# Mutational analysis of a nanobody against a YCII-related protein

A tryptophan stands out among the aliphatic and charged side chains of a largely helical site on the target, a bacterial YCII-related domain-containing protein. The binder is a 119-residue nanobody (VHH). All structures and binding outcomes described here are computed, not measured.

Target sequence: MIKYLVLAMRTPAWSDAAIEPHRQWLAAVREAGQLDCTGRFPDGSGGAYVVLAENLDAARELVFTDPIHTSGASDLTIYEWEITG

Starting nanobody: QLQLVESGGGLVQAGGSLRLSCTASGRTDAMGWFRQGPGKEREFVALILWRSGITYYADSVKGRFTISRDNAKNTLYLQMNSLKSEDTAVYYCAAYRRSPDGEKYYDYWGKGTRVTVSS

Co-folded model of the target and the binder:
């Protein structure tokens, strides 16, 4: 599987109510073996996580179900990410 | 434009089982279940990616709930076994459809079906 870097940047519609469903979703993706790592940006602008998928279409199909996005709290951008270090 | 019709909710005793259904009016790229208990925020329950059939579960339901699909009927199922009082909630069907240009996903939600687990 390929690594996909997901940037989750907060929108003006951010709500703390999205945090717990998002964490539950991340835990489910991790249990399925498809979550490499997660992180937050300390300035509060958002965070990022890395998922494993067969291709970009599969990554988008999974990632756009993330409650942090579907609630309107964050906009997601997805990059295929080749690890060099 | 995508309509979701849920069914299967009801009253059940702890330890019992229920099966929820959700029929979509057209094709989807993923479907899932969320729930909202009394005085609680909406929480993730389970998700299935439509083409691949890959499933994801919240820790609180893993091993007790099974999400599945029938592609021919555009129908999503949630088999809920070993029900507990903390499973009492309104259960919402969610569906996700990729836009024609592939740049967006639209989410669609059912009206919910109530599950009450009594002791």
């Amino acid at each position: 599987m390929i690594k996909y870097l997901v940037l989750a940047m907060r929108t003006p519609a951010w709500s703390d109510a999205a945090i717990e469903p998002h964490r539950q979703w991340l835990a489910a993706v991790r249990e399925a073996g498809q979550l490499d790592c997660t992180g937050r940006f300390p300035d509060g602008s958002g965070g990022a996580y890395v998922v494993l998928a067969e291709n970009l279409d599969a990554a988008r199909e999974l990632v756009f179900t993330d409650p942090i996005h579907t609630s309107g709290a964050s906009d997601l951008t997805i990059y295929e990410w080749e690890i060099t270090g | 434009q995508l309509q979701l019709v849920e069914s299967g909710g009801g009253l059940v005793q702890a330890g019992g089982s229920l099966r929820l259904s959700c029929t979509a009016s057209g094709r989807t790229d993923a479907m899932g279940w969320f729930r909202q208990g009394p005085g609680k925020e909406r929480e993730f329950v389970a998700l299935i990616l439509w083409r691949s059939g890959i499933t994801y579960y919240a820790d609180s339901v893993k091993g007790r709930f099974t999400i599945s699909r029938d592609n021919a009927k555009n129908t999503l199922y949630l088999q809920m076994n070993s029900l507990k009082s903390e499973d009492t909630a309104v259960y919402y069907c969610a569906a996700y459809r990729r836009s024609p240009d592939g740049e967006k996903y639209y989410d669609y939600w059912g009206k919910g079906t109530r599950v009450t687990v009594s002791s």

Numbering is sequential along each chain and follows no antibody scheme. In the starting model, that tryptophan, target Trp25, joins Gln24 and Ala28 in cradling binder Phe44. Each design is compared with the running best, initially the starting nanobody.

## 1. p.Asp107Val

The p.Asp107Val mutation is expected to enhance affinity. Valine rests against target Thr70, as aspartate does, while a backbone hydrogen bond between binder Gly102 and target Arg60 disappears. An uncharged side chain probably costs less to bury against threonine than a carboxylate. This design becomes the running best.

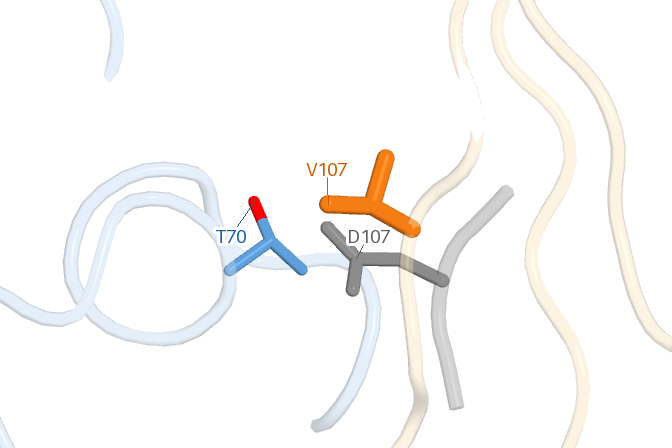
The p.Asp107Val mutation beside target Thr70, with the old side chain gray, the new one orange and the target blue. Only one of the repeated predictions is pictured each time, with dashes for its possible hydrogen bonds; the text follows the consensus of the predictions, so the two can differ.

## 2. p.Arg51Asn

With p.Arg51Asn, predicted affinity is essentially unchanged. Binder Arg51 forms a salt bridge with target Glu61 in the starting model but only grazes it in the running best, as does asparagine. There is apparently little to lose, and Arg51 stays.

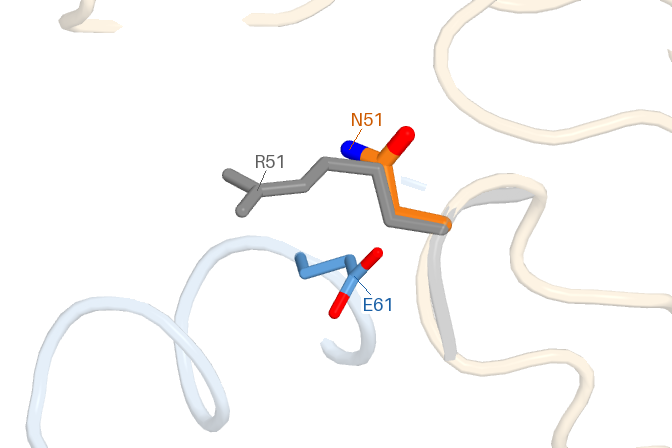
The p.Arg51Asn mutation near target Glu61.

## 3. p.Gly102Tyr/p.Val107Thr

Together, p.Gly102Tyr/p.Val107Thr are expected to enhance affinity, and both are carried forward. Binder position 102 trades a marginal contact with target Phe64 for one with Arg60, and Thr107 maintains the packing against target Thr70. Binder Tyr105 loses its contacts with target Glu61 and Thr65. These changes do not explain the gain, and neither mutation can be credited alone.

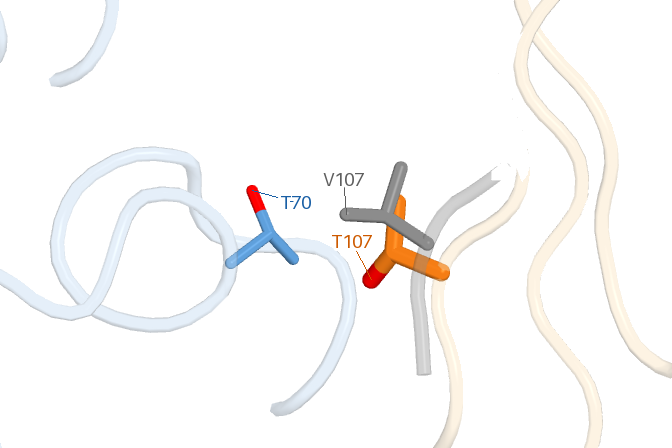
The p.Val107Thr mutation beside target Thr70.

## 4. p.Arg51Tyr

Introducing p.Arg51Tyr is expected to reduce affinity sharply. Tyrosine, like arginine, only brushes target Glu61, so the contacts leave the loss unexplained. The running best retains Arg51.

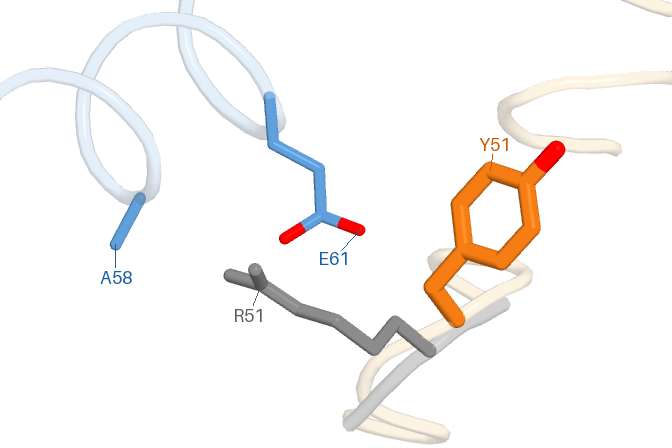
The p.Arg51Tyr mutation with target Ala58 and Glu61.

## 5. p.Leu49Asp/p.Tyr56Lys

The pair p.Leu49Asp/p.Tyr56Lys is expected to reduce affinity greatly and is dropped. In the running best, binder Leu49 lies against target Glu61 and Leu62, while binder Tyr56 covers target Ala28, Val29, Ala32, Gln34 and Leu62 and hydrogen-bonds to Gln34. The mutant cannot be placed reliably on the target. Charges plausibly suit this mostly nonpolar patch poorly, although the two effects cannot be separated.

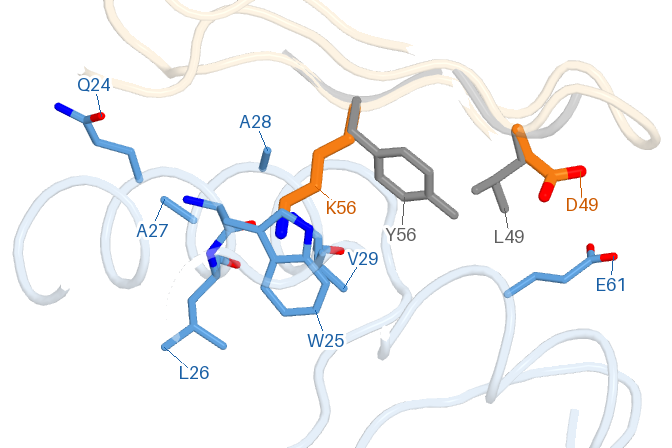
The p.Leu49Asp/p.Tyr56Lys design laid onto the earlier pose, with target Gln24 through Val29 and Glu61.

## 6. p.Tyr105Ile

A large reduction in affinity is expected from p.Tyr105Ile. The binder's tyrosine lies across target Arg60 and Phe64, whereas isoleucine meets Phe64 and His69. Binder Thr107 also parts from target Thr70. The shorter aliphatic group seems unable to replace the ring's reach toward the arginine, and Tyr105 is kept.

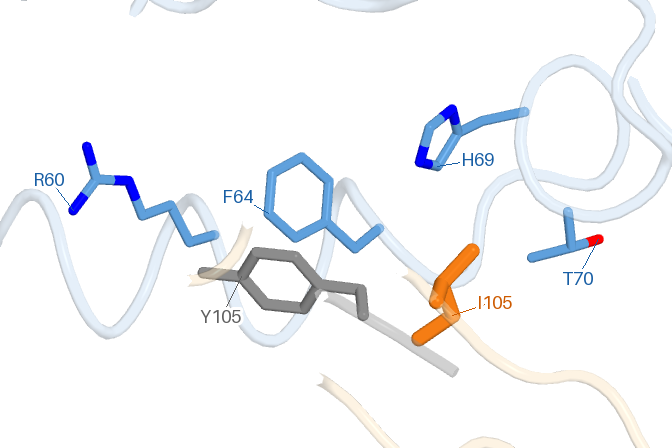
The p.Tyr105Ile mutation among target Arg60, Phe64, His69 and Thr70.

## 7. p.Thr107Gln

The p.Thr107Gln mutation is expected to reduce affinity substantially. Glutamine still packs against target Thr70 and adds a hydrogen bond to it, while binder Tyr105 regains contact with target Thr65 and a hydrogen bond to the Glu61 backbone. These additions do not account for the loss, though immobilizing a longer polar chain may be costly. Thr107 remains.

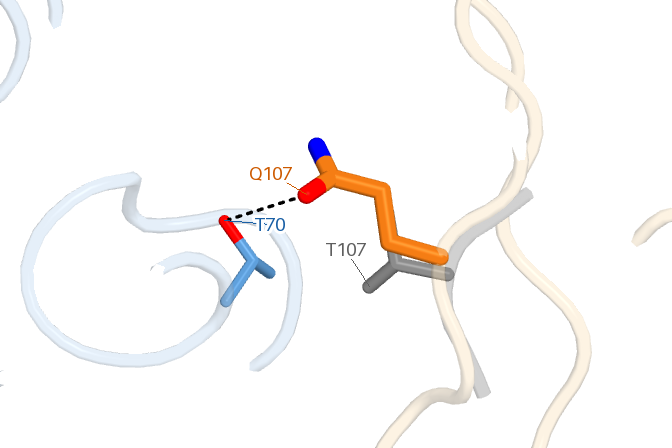
The p.Thr107Gln mutation beside target Thr70.

## 8. p.Leu47Asn

For p.Leu47Asn, the expectation is greatly reduced affinity. Leucine's packing against target Thr65 gives way to a hydrogen bond with the same residue. That bond probably fails to repay the lost nonpolar contact and the cost of stripping water from an amide. The binder keeps Leu47.

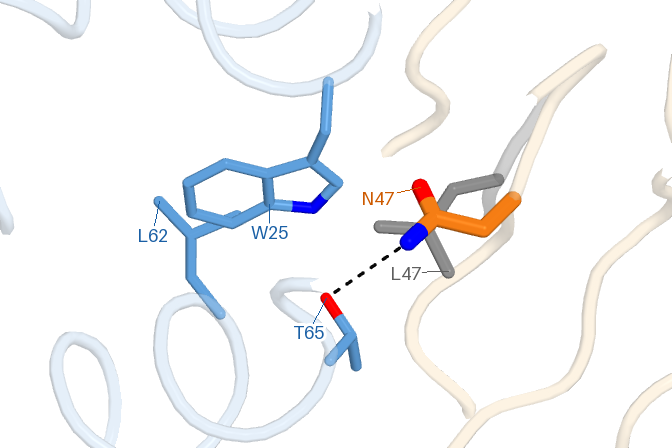
The p.Leu47Asn mutation with target Trp25, Leu62 and Thr65.

## 9. p.Tyr56Trp

On its own, p.Tyr56Trp is expected to reduce affinity severely, so it is not adopted. No dependable binding arrangement emerges. Tryptophan is aromatic but bulkier and lacks the hydroxyl, so it may match neither tyrosine's fit around target Val29 and Leu62 nor its hydrogen bond to Gln34.

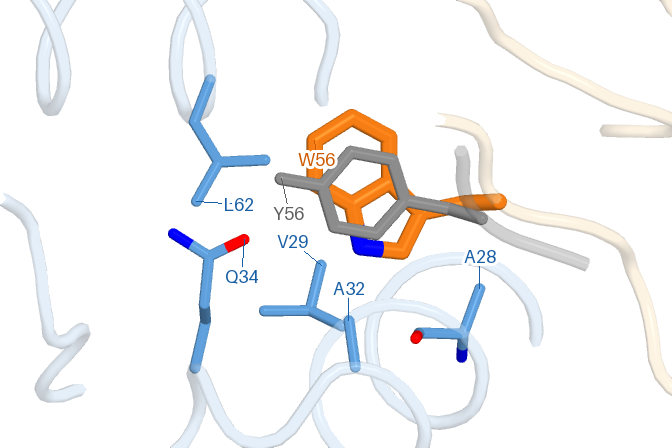
The p.Tyr56Trp mutation with target Ala28, Val29, Ala32, Gln34 and Leu62.

## 10. p.Tyr105Val

Reduced affinity is expected with p.Tyr105Val. Valine touches target Phe64, His69 and Thr70 but misses Arg60. Binder Arg51 and Ser52 gain hydrogen bonds to target Glu61, while binder Phe34, Phe44 and Lys62 lose packing against target Pro67, Trp25 and Glu31, respectively. This suggests an unfavorable shift across the interface, and the running best stands.

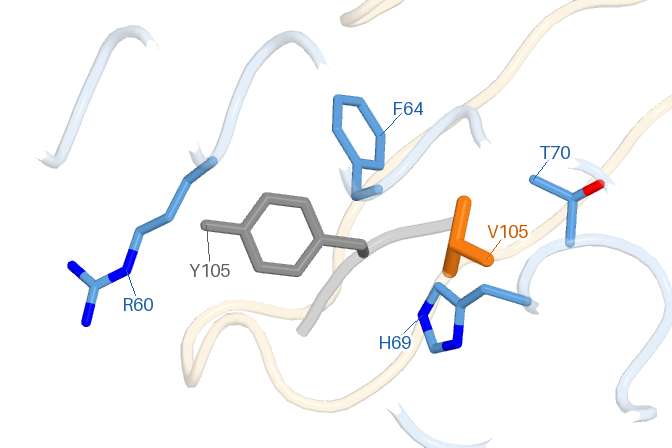
The p.Tyr105Val mutation among target Arg60, Phe64, His69 and Thr70.

## 11. p.Tyr56Met/p.Tyr102Trp

Combining p.Tyr56Met/p.Tyr102Trp is expected to reduce affinity steeply, and neither is retained. The modelled complex is too uncertain to assign contacts. Binder Tyr102 only skims target Arg60, so losing the well-packed Tyr56 ring is the likelier cause, though this design does not isolate it.

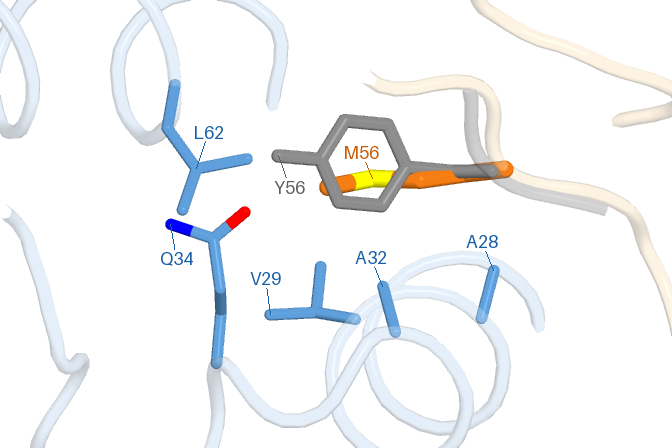
The p.Tyr56Met mutation with target Ala28, Val29, Ala32, Gln34 and Leu62.

## 12. p.Tyr56Val/p.Tyr105Ser

The p.Tyr56Val/p.Tyr105Ser design is expected to have much reduced affinity and is set aside. It removes one ring from the patch around target Val29 and another from target Arg60 and Phe64, leaving no reliable pose. Either loss could contribute.

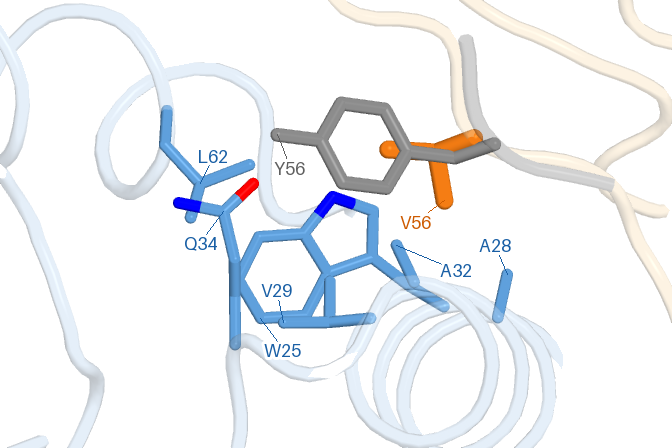
The p.Tyr56Val mutation with target Trp25, Ala28, Val29, Ala32, Gln34 and Leu62.

## 13. p.Tyr105Pro

The p.Tyr105Pro mutation is expected to reduce affinity. Proline contacts target Phe64 and His69, and binder Lys104 also settles against that histidine. As with isoleucine and valine, reaching His69 apparently does not compensate for leaving target Arg60. Tyr105 stays.

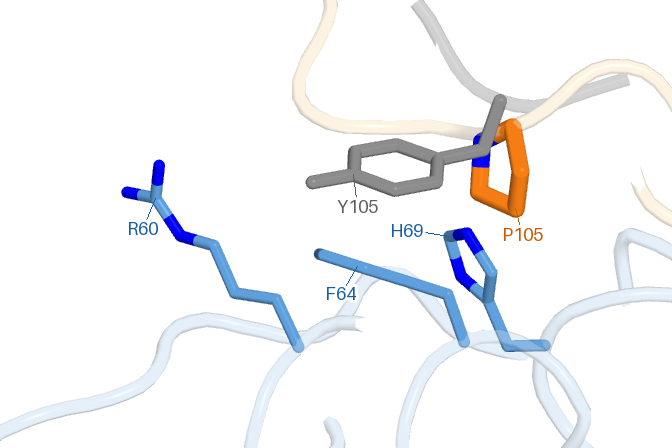
The p.Tyr105Pro mutation near target Arg60, Phe64 and His69.

## 14. p.Tyr96Phe/p.Tyr102Gly

Expected affinity holds about steady with p.Tyr96Phe/p.Tyr102Gly, leaving the running best in place. Binder Phe96 preserves the packing against target Thr65 and Thr70, while Gly102 makes no consistent contact. Unless the effects cancel, both the Tyr96 hydroxyl and the Tyr102 ring appear dispensable.

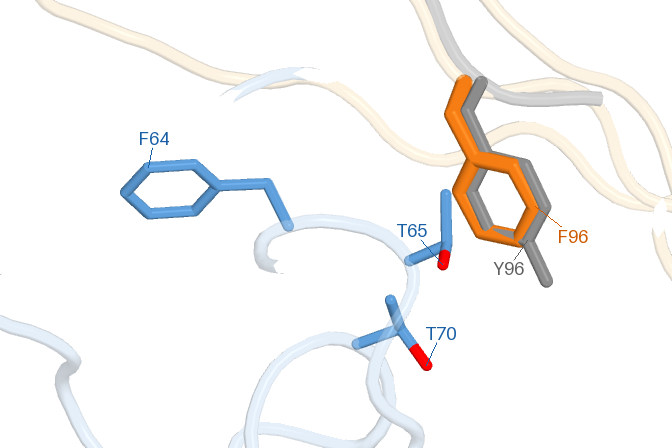
The p.Tyr96Phe mutation with target Phe64, Thr65 and Thr70.

## 15. p.Tyr56Ile

Making p.Tyr56Ile is expected to reduce affinity greatly. The binder's placement becomes uncertain without tyrosine's broad packing and its hydrogen bond to target Gln34. Hydrophobicity alone seems insufficient here, and Tyr56 is retained.

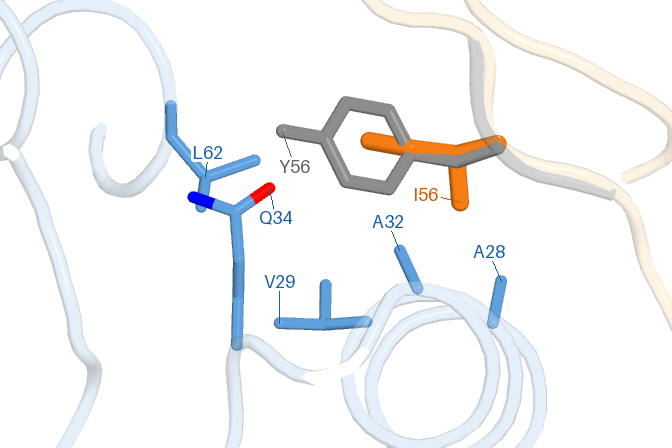
The p.Tyr56Ile design laid onto the earlier pose, with target Ala28, Val29, Ala32, Gln34 and Leu62.

## 16. p.Asp29Tyr

Enhanced affinity is expected from p.Asp29Tyr, which is carried forward. The binder's aspartate holds a negative charge close to target Glu61, whereas tyrosine packs against that residue, plausibly replacing repulsion with useful contact. Binder Glu41 and Glu43 gain packing against target Ala17 and Gln24, respectively, while binder Leu49 leaves target Leu62.

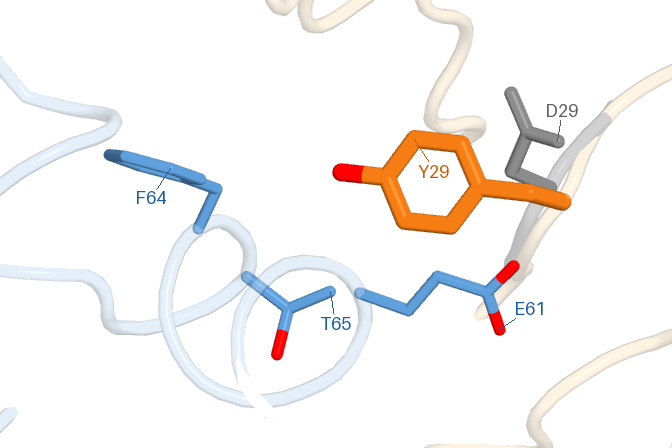
The p.Asp29Tyr mutation with target Glu61, Phe64 and Thr65.

## The resulting design and the target's preferences

Design 16 is the best overall. It carries p.Asp29Tyr/p.Gly102Tyr/p.Asp107Thr relative to the start, has a confidently modelled interface and is expected to have greatly enhanced affinity.

Final nanobody: QLQLVESGGGLVQAGGSLRLSCTASGRTYAMGWFRQGPGKEREFVALILWRSGITYYADSVKGRFTISRDNAKNTLYLQMNSLKSEDTAVYYCAAYRRSPDYEKYYTYWGKGTRVTVSS

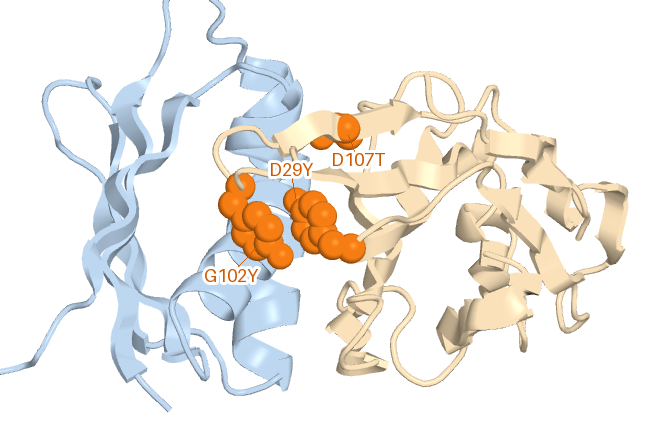
The final complex, with the target pale blue, the binder pale orange and side chains that differ from the start as orange spheres.

The predictions favor tyrosine at binder position 56, covering the nonpolar patch and hydrogen-bonding to target Gln34, and at 105, spanning target Arg60 and Phe64. Around target Thr65 and Thr70, they favor leucine at binder position 47 and a compact, uncharged side chain at 107, and accept tyrosine or phenylalanine at 96. Beside target Glu61, they prefer tyrosine to aspartate at binder position 29. Binder Phe34 and Phe44 supply further packing and Lys62 forms a salt bridge with target Glu31, although these positions are untested.

The predictions argue against replacing binder Tyr56 or Tyr105, placing tyrosine at 51, or leaving an acid at 29 or 107. They also disfavor the amides tried at 47 and 107, even though each adds a hydrogen bond to the target.